The binder covers a patch of β-strands and their neighboring loops on a bacterial Activator of Hsp90 ATPase 1 family protein. This surface mixes aromatic and aliphatic side chains with charges of both signs. The binder, a 79-residue miniprotein, meets it with two helices and the adjoining loops.

Target sequence, which may be one domain of the protein: MKQIPSAPEIAIVSGDFEQFSPQELYDYFTQVDLLTQWWPKEAEIDLKVGGQYRMSWPENDWHLRGEYTALEPGVHLGFTWAWDHEPSNSLRKQVDIWFQPLFENGGRLAAHHGPFDTSENDQSSRQGIVEGWIHFGMRLAGLKDGNSE

Starting binder sequence: SPFPDAYRDEFMAEDFERALARVREALEAGDLERVEELYRRFLEYFARNYRSEAAREYLEELRRVAREYGLDFPEDFLQ

All structures here are modelled, and every effect reflects a computed assessment of the interface rather than a measurement. Each variant changes the baseline, meaning the best binder found up to that point.

## Variant 1: position 41

The change p.Arg41Lys, in the binder's second helix, is computed to be favorable. Arginine lies against target Phe103 and forms a salt bridge with target Glu104. Lysine keeps both interactions and also rests against Glu104, while binder Tyr45 loses a hydrogen bond to target Gln100. The shorter cation may fit this loop more closely. Lys41 enters the baseline.

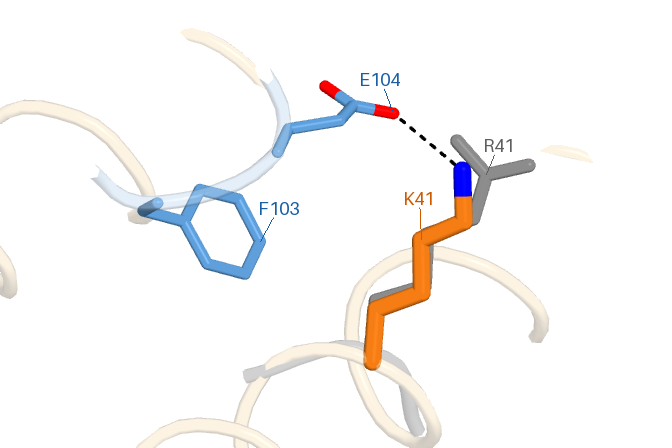
The change p.Arg41Lys beside target Phe103 and Glu104, with the old side chain gray, the new one orange and the target's residues blue. Here and below, any dashes link polar atoms that lie close in one sampled model; only those that persist from model to model count as bonds in the text.

## Variant 2: position 7

With p.Tyr7Glu, in the first helix, predicted affinity increases. Tyrosine touches target Ile4, Ile12, Ala110 and His112 and hydrogen-bonds to the histidine. Glutamate retains only the Ile4 contact and the hydrogen bond, and binder Ser1 settles against target Trp98. These contacts do not readily explain the gain. Glu7 is carried forward.

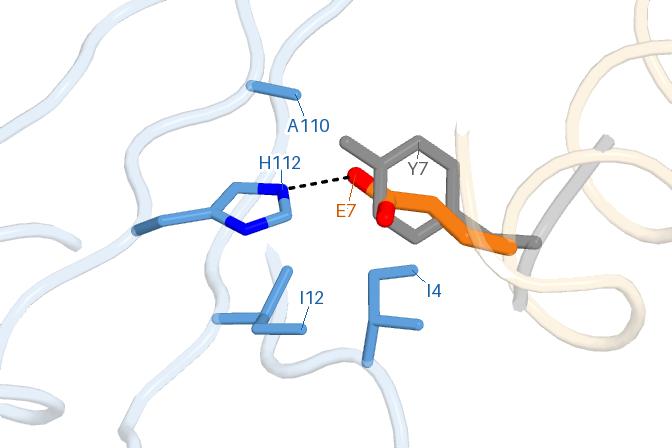
The change p.Tyr7Glu with target Ile4, Ile12, Ala110 and His112.

## Variant 3: position 14

The charge reversal p.Glu14Arg, in the first helix, is predicted to be neutral. Glutamate pairs with target Lys2 and Arg108 but sits near the like charge of target Asp16. Arginine inverts this pattern, pairing with Asp16 while approaching both cations, and adds a hydrogen bond to target Ser14. Either charge probably meets a mixture of attraction and repulsion. The baseline keeps glutamate.

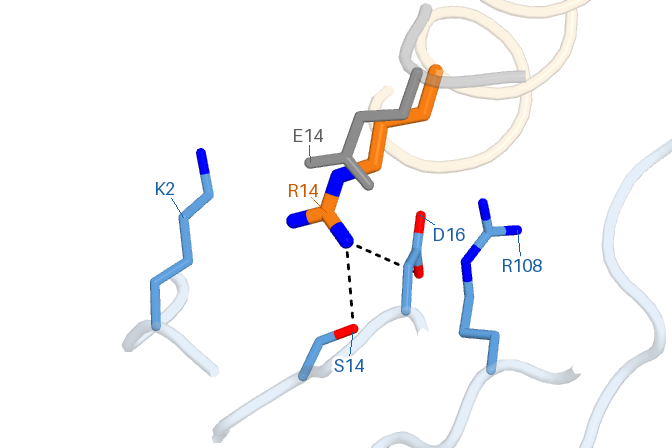
The change p.Glu14Arg among target Lys2, Ser14, Asp16 and Arg108.

## Variant 4: positions 14 and 66

Together, p.Glu14Ser and p.Ala66Leu are predicted to be beneficial. Serine gives up the salt bridges to target Lys2 and Arg108, but hydrogen-bonds to target Asp16 where glutamate presented a like charge. Binder Arg18 gains contact with target Glu18, and binder Arg22 loses its hydrogen bond to the backbone of target Phe103.

A small, uncharged hydroxyl group may suit these mixed charges. Position 66, in the third helix, has no persistent target contact with either side chain, but the effects of the two changes cannot be separated. Both are retained.

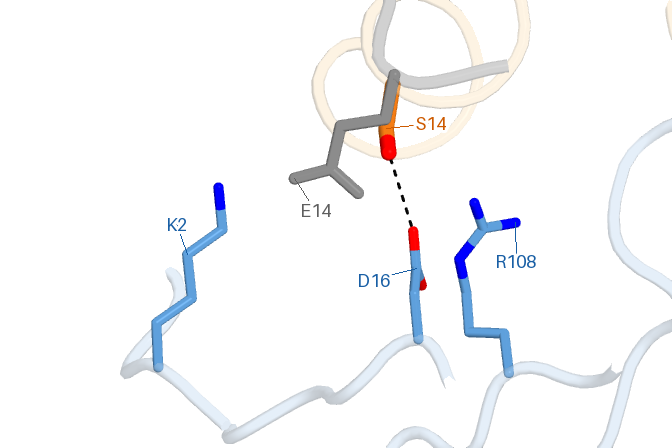
The change p.Glu14Ser with target Lys2, Asp16 and Arg108.

## Variant 5: position 7

The reversion p.Glu7Tyr leaves predicted affinity essentially unchanged. Both side chains now touch target Ile4 and His112 and hydrogen-bond to the latter. Tyrosine also reaches target Ile12, while binder Glu10 loses its packing against target Lys2. The earlier advantage of glutamate therefore seems to depend on the surrounding sequence. Glu7 stays.

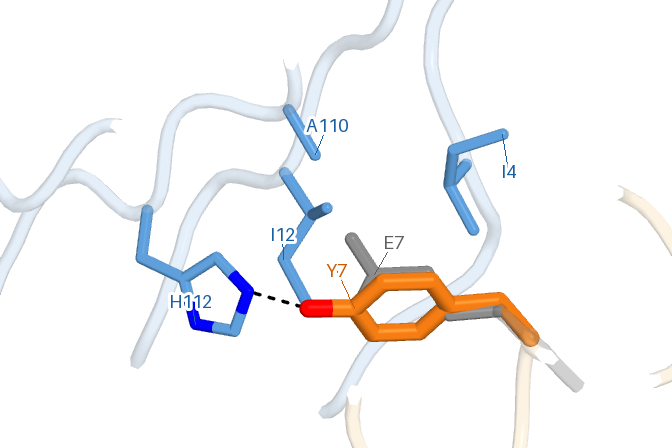
The change p.Glu7Tyr with target Ile4, Ile12, Ala110 and His112.

## Variant 6: position 42

In the second helix, p.Phe42Glu is predicted to be strongly deleterious. Phenylalanine only grazes target Phe103, whereas glutamate lies against it. Elsewhere, binder Arg18 loses packing with target Glu18 and Leu102. A carboxylate beside an aromatic ring probably sheds water without finding a compensating partner, and it may also disturb the binder's own packing. Phe42 remains.

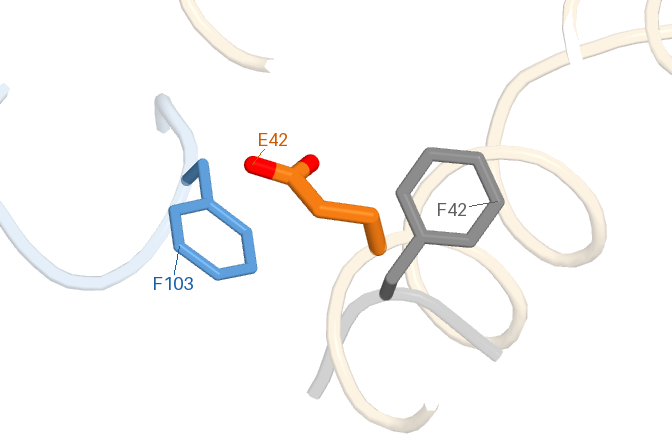
The change p.Phe42Glu next to target Phe103.

## Variant 7: position 4

Predicted affinity increases with p.Pro4Thr, in the binder's N-terminal loop. Proline makes glancing contact with target Ile12 and His112, and threonine brushes only Ile12. The contacts offer no explanation, although removing the proline ring could let the backbone settle differently. Thr4 joins the baseline.

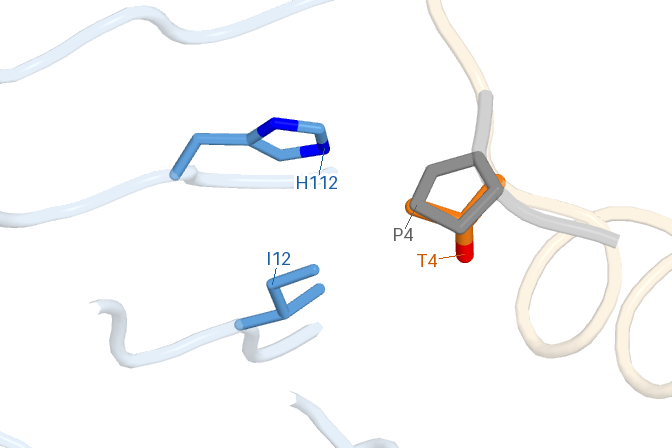
The change p.Pro4Thr near target Ile12 and His112.

## Variant 8: position 41

The change p.Lys41Phe is computed to be unfavorable. Like lysine, the ring rests against target Phe103 and Glu104, but it cannot form the salt bridge to Glu104. Binder Asp15 and Phe42 both gain contact with Phe103, so the result suggests that the charge pair is worth more than added packing. Lysine is kept.

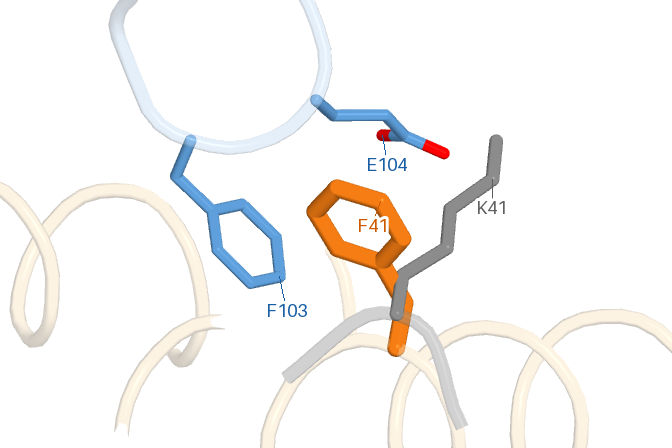
The change p.Lys41Phe beside target Phe103 and Glu104.

## Variant 9: position 11

Enlarging a ring in the first helix through p.Phe11Trp is predicted to be neutral. Tryptophan preserves the contacts with target Ser14, Arg108 and Ala110 and adds a hydrogen bond to that serine. Binder Phe3 meanwhile loses contact with Ala110, and the gain and loss may cancel. The baseline retains Phe11.

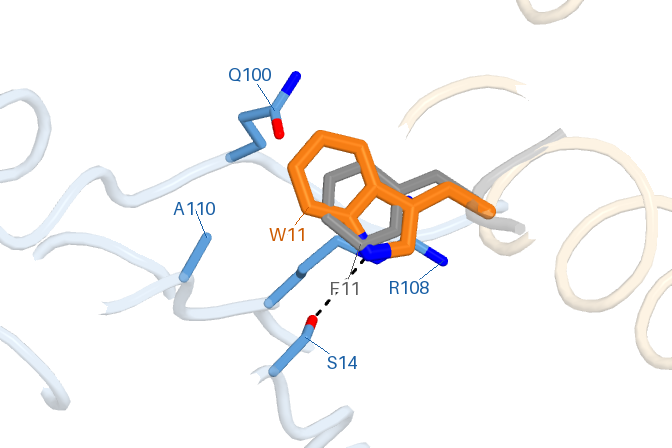
The change p.Phe11Trp with target Ser14, Gln100, Arg108 and Ala110.

## Variant 10: position 42

With p.Phe42Val, predicted affinity stays about the same. Valine sits against target Phe103, which the original ring only skims. Since glutamate also reaches Phe103, the comparison suggests that nonpolar character matters more here than aromaticity or contact alone. Valine is not adopted.

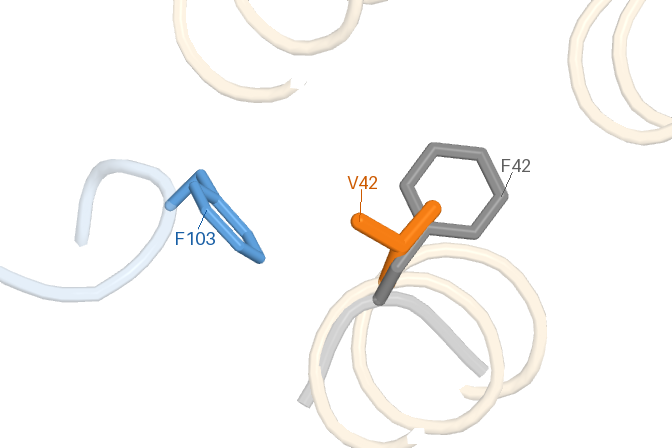
The change p.Phe42Val next to target Phe103.

## Variant 11: position 38

Predicted affinity decreases sharply with p.Leu38Tyr, in the second helix. Leucine packs against target Phe103. Tyrosine does too, and it also touches and hydrogen-bonds to target Glu104. However, binder Arg34 loses its salt bridge to Glu104, and binder Arg22 its hydrogen bond to target Asn105. The larger ring may crowd the loop and displace these partners. Leucine stays.

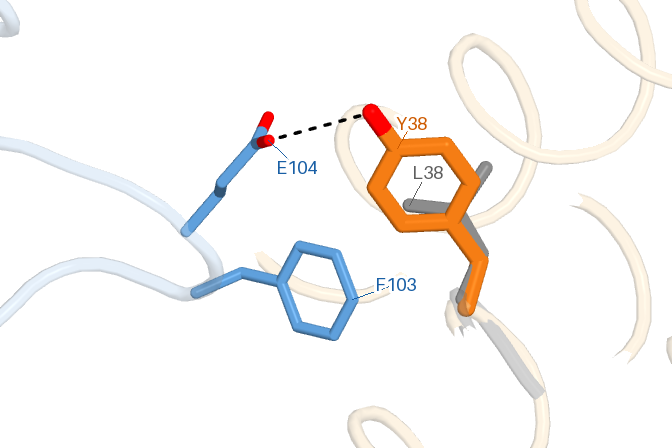
The change p.Leu38Tyr beside target Phe103 and Glu104.

## Variant 12: position 38

The change p.Leu38Arg is computed to be strongly unfavorable. Leucine's packing against target Phe103 dwindles to a marginal contact, and arginine makes no salt bridge to target Glu104. The bridges from binder Arg34 to Glu104 and from binder Arg22 to target Glu18 also disappear. Both replacements point to a need for a compact nonpolar side chain, and Leu38 is retained.

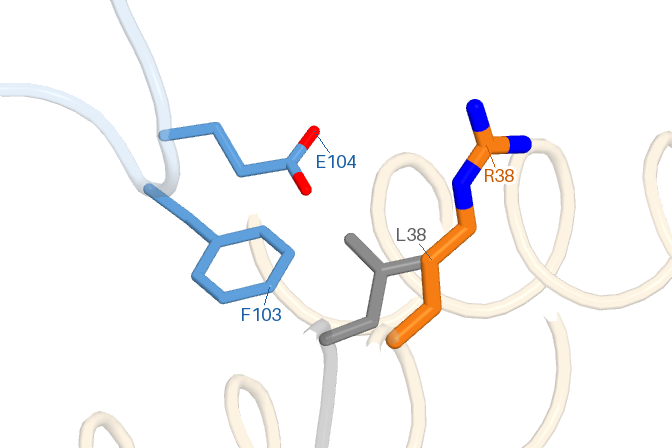
The change p.Leu38Arg beside target Phe103 and Glu104.

## Variant 13: position 6

Near the beginning of the first helix, p.Ala6Met is predicted to be neutral. Alanine lightly touches target Ile4 and Pro5. Methionine makes fuller contact with Pro5, and binder Phe11 reaches Ile4. Extra packing on this N-terminal stretch of the target appears to add little, and alanine remains.

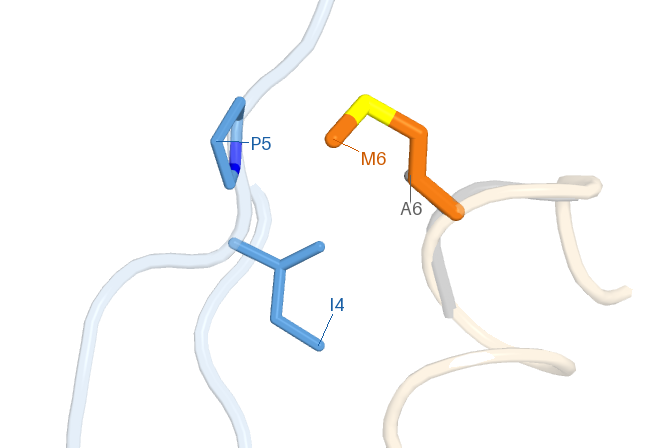
The change p.Ala6Met near target Ile4 and Pro5.

## Variant 14: positions 11 and 34

The combination of p.Phe11Tyr and p.Arg34Tyr is predicted to be deleterious. At position 11, tyrosine keeps the contacts with target Ser14, Arg108 and Ala110, although binder Phe3 parts from Ala110. At position 34, in the second helix, a salt bridge to target Glu104 gives way to packing and a hydrogen bond. The lost charge pair is a plausible cause, but neither change is tested alone. Neither is kept.

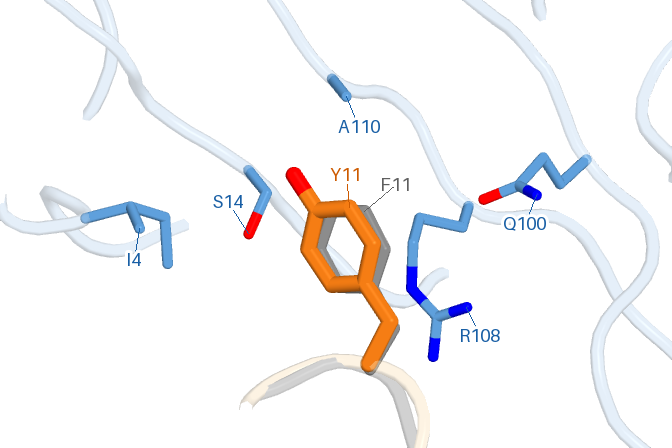
The change p.Phe11Tyr with target Ile4, Ser14, Gln100, Arg108 and Ala110.

## Variant 15: position 15

With p.Asp15Tyr, in the first helix, predicted affinity decreases. Aspartate forms a salt bridge with target Arg108, whereas tyrosine lies against target Leu102 and Phe103. Binder Tyr45 loses contact with Leu102, and binder Arg22 no longer pairs with target Glu18. The new nonpolar contacts apparently fail to repay these losses, so Asp15 stays.

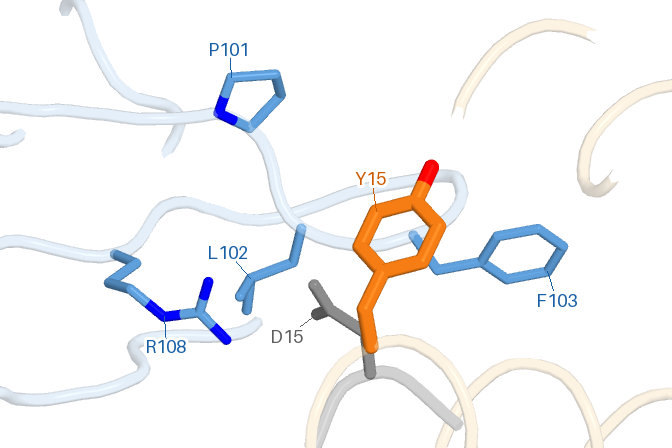
The change p.Asp15Tyr with target Pro101, Leu102, Phe103 and Arg108.

## Variant 16: positions 45 and 73

The paired changes p.Tyr45Phe and p.Phe73Tyr are computed to be favorable. In the second helix, binder Tyr45 touches target Leu102 and Phe103 and hydrogen-bonds to the backbone of target Pro101. Phenylalanine forgoes that bond and packs against all three. New hydrogen bonds join binder Asp15 to the backbone of target Phe103, and the backbone of binder Phe11 to target Arg108.

Removing the hydroxyl may let the target loop seat more closely. Position 73 lies in a binder loop without lasting target contact, though an indirect contribution cannot be excluded. Both changes enter the baseline.

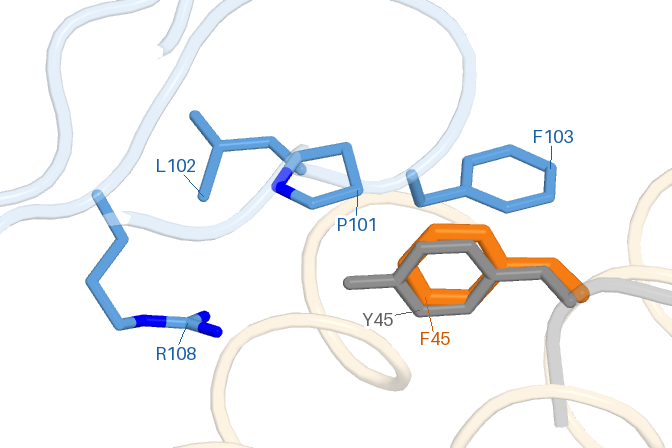
The change p.Tyr45Phe with target Pro101, Leu102, Phe103 and Arg108.

## Variant 17: positions 11 and 15

Combining p.Phe11Tyr with p.Asp15Ile is predicted to be strongly deleterious. The ring at position 11 leaves target Ile4, Ser14 and Ala110, touches target Gln100 and hydrogen-bonds to the backbone of target Pro101. It still contacts target Arg108, but the backbone hydrogen bond to that residue is lost.

Isoleucine rests against target Leu102 and Phe103 without aspartate's salt bridge to Arg108 or its hydrogen bond to the Phe103 backbone. Both the displaced ring and the missing carboxylate could contribute. The baseline is unchanged.

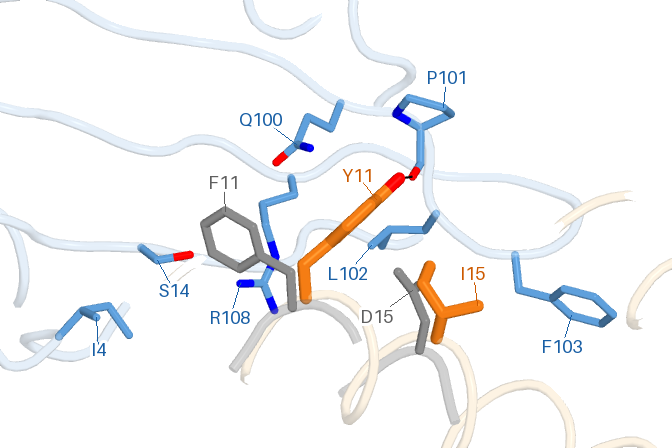
The changes p.Phe11Tyr and p.Asp15Ile with target Ile4, Ser14, Gln100, Pro101, Leu102, Phe103 and Arg108.

## Variant 18: positions 41 and 50

When p.Lys41Phe accompanies p.Tyr50Glu, predicted affinity decreases. Phenylalanine again keeps contact with target Phe103 and Glu104 but forfeits the salt bridge. In a binder loop, Tyr50 grazes target Arg108, whereas glutamate finds no consistent partner. Binder Phe45 also loses contact with target Pro101 and Leu102. The result agrees with that of p.Lys41Phe alone and leaves the effect of position 50 uncertain. Neither change is adopted.

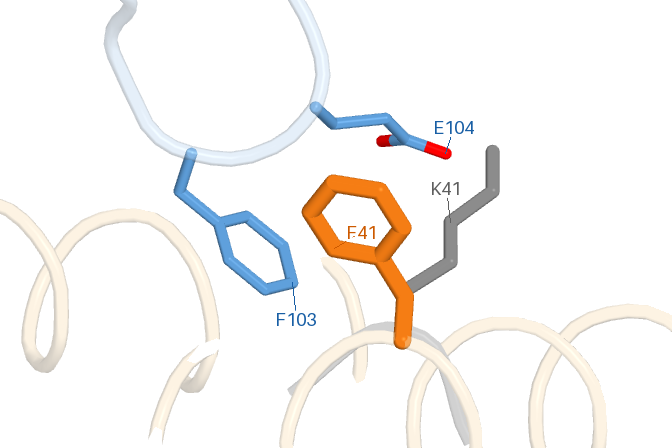
The change p.Lys41Phe with target Phe103 and Glu104.

## The resulting design

The best design overall is variant 16, which carries p.Pro4Thr, p.Tyr7Glu, p.Glu14Ser, p.Arg41Lys, p.Tyr45Phe, p.Ala66Leu and p.Phe73Tyr. Its interface is modelled with confidence and is computed to be far more favorable than that of the starting binder.

Final binder sequence: SPFTDAERDEFMASDFERALARVREALEAGDLERVEELYRKFLEFFARNYRSEAAREYLEELRRVLREYGLDYPEDFLQ

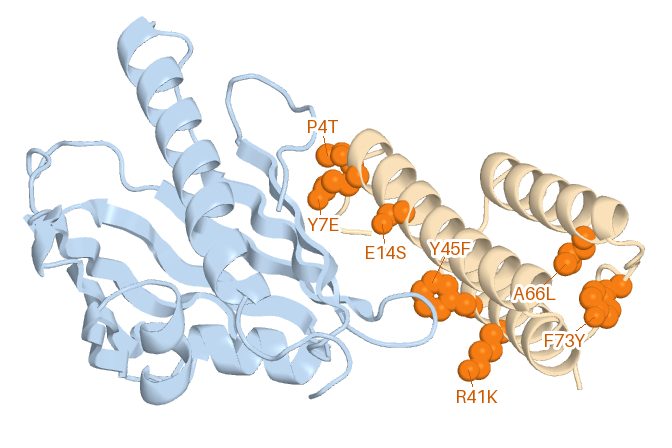
The whole final complex, with the target pale blue, the binder pale orange and the side chains that differ from the start as orange spheres.

## What the target favors

The predictions favor a binder that surrounds target Phe103 with nonpolar side chains and pairs with the charges nearby. Binder Ala19, Leu38 and Phe45 provide the nonpolar surface, with leucine strongly preferred over tyrosine or arginine at position 38. Position 42 accepts phenylalanine or valine. A cation at binder position 41, preferably lysine, pairs with target Glu104, as do binder Arg22 and Arg34, while binder Asp15 pairs with target Arg108.

Over the strands, the predictions support phenylalanine or tryptophan at binder position 11, and either glutamate or tyrosine at position 7 as a hydrogen-bond partner for target His112. Threonine is preferred to proline at position 4. Binder Ser14 and Phe45 both belong to favorable variants, although each is tested only alongside a second change.

The choices to avoid are a carboxylate at position 42, a bulky polar or charged residue at position 38, and the exchange of a salt bridge to target Glu104 or Arg108 for hydrophobic or aromatic contact. On this surface, added packing is not predicted to make up for the charge pairs formed by binder Asp15 and Lys41.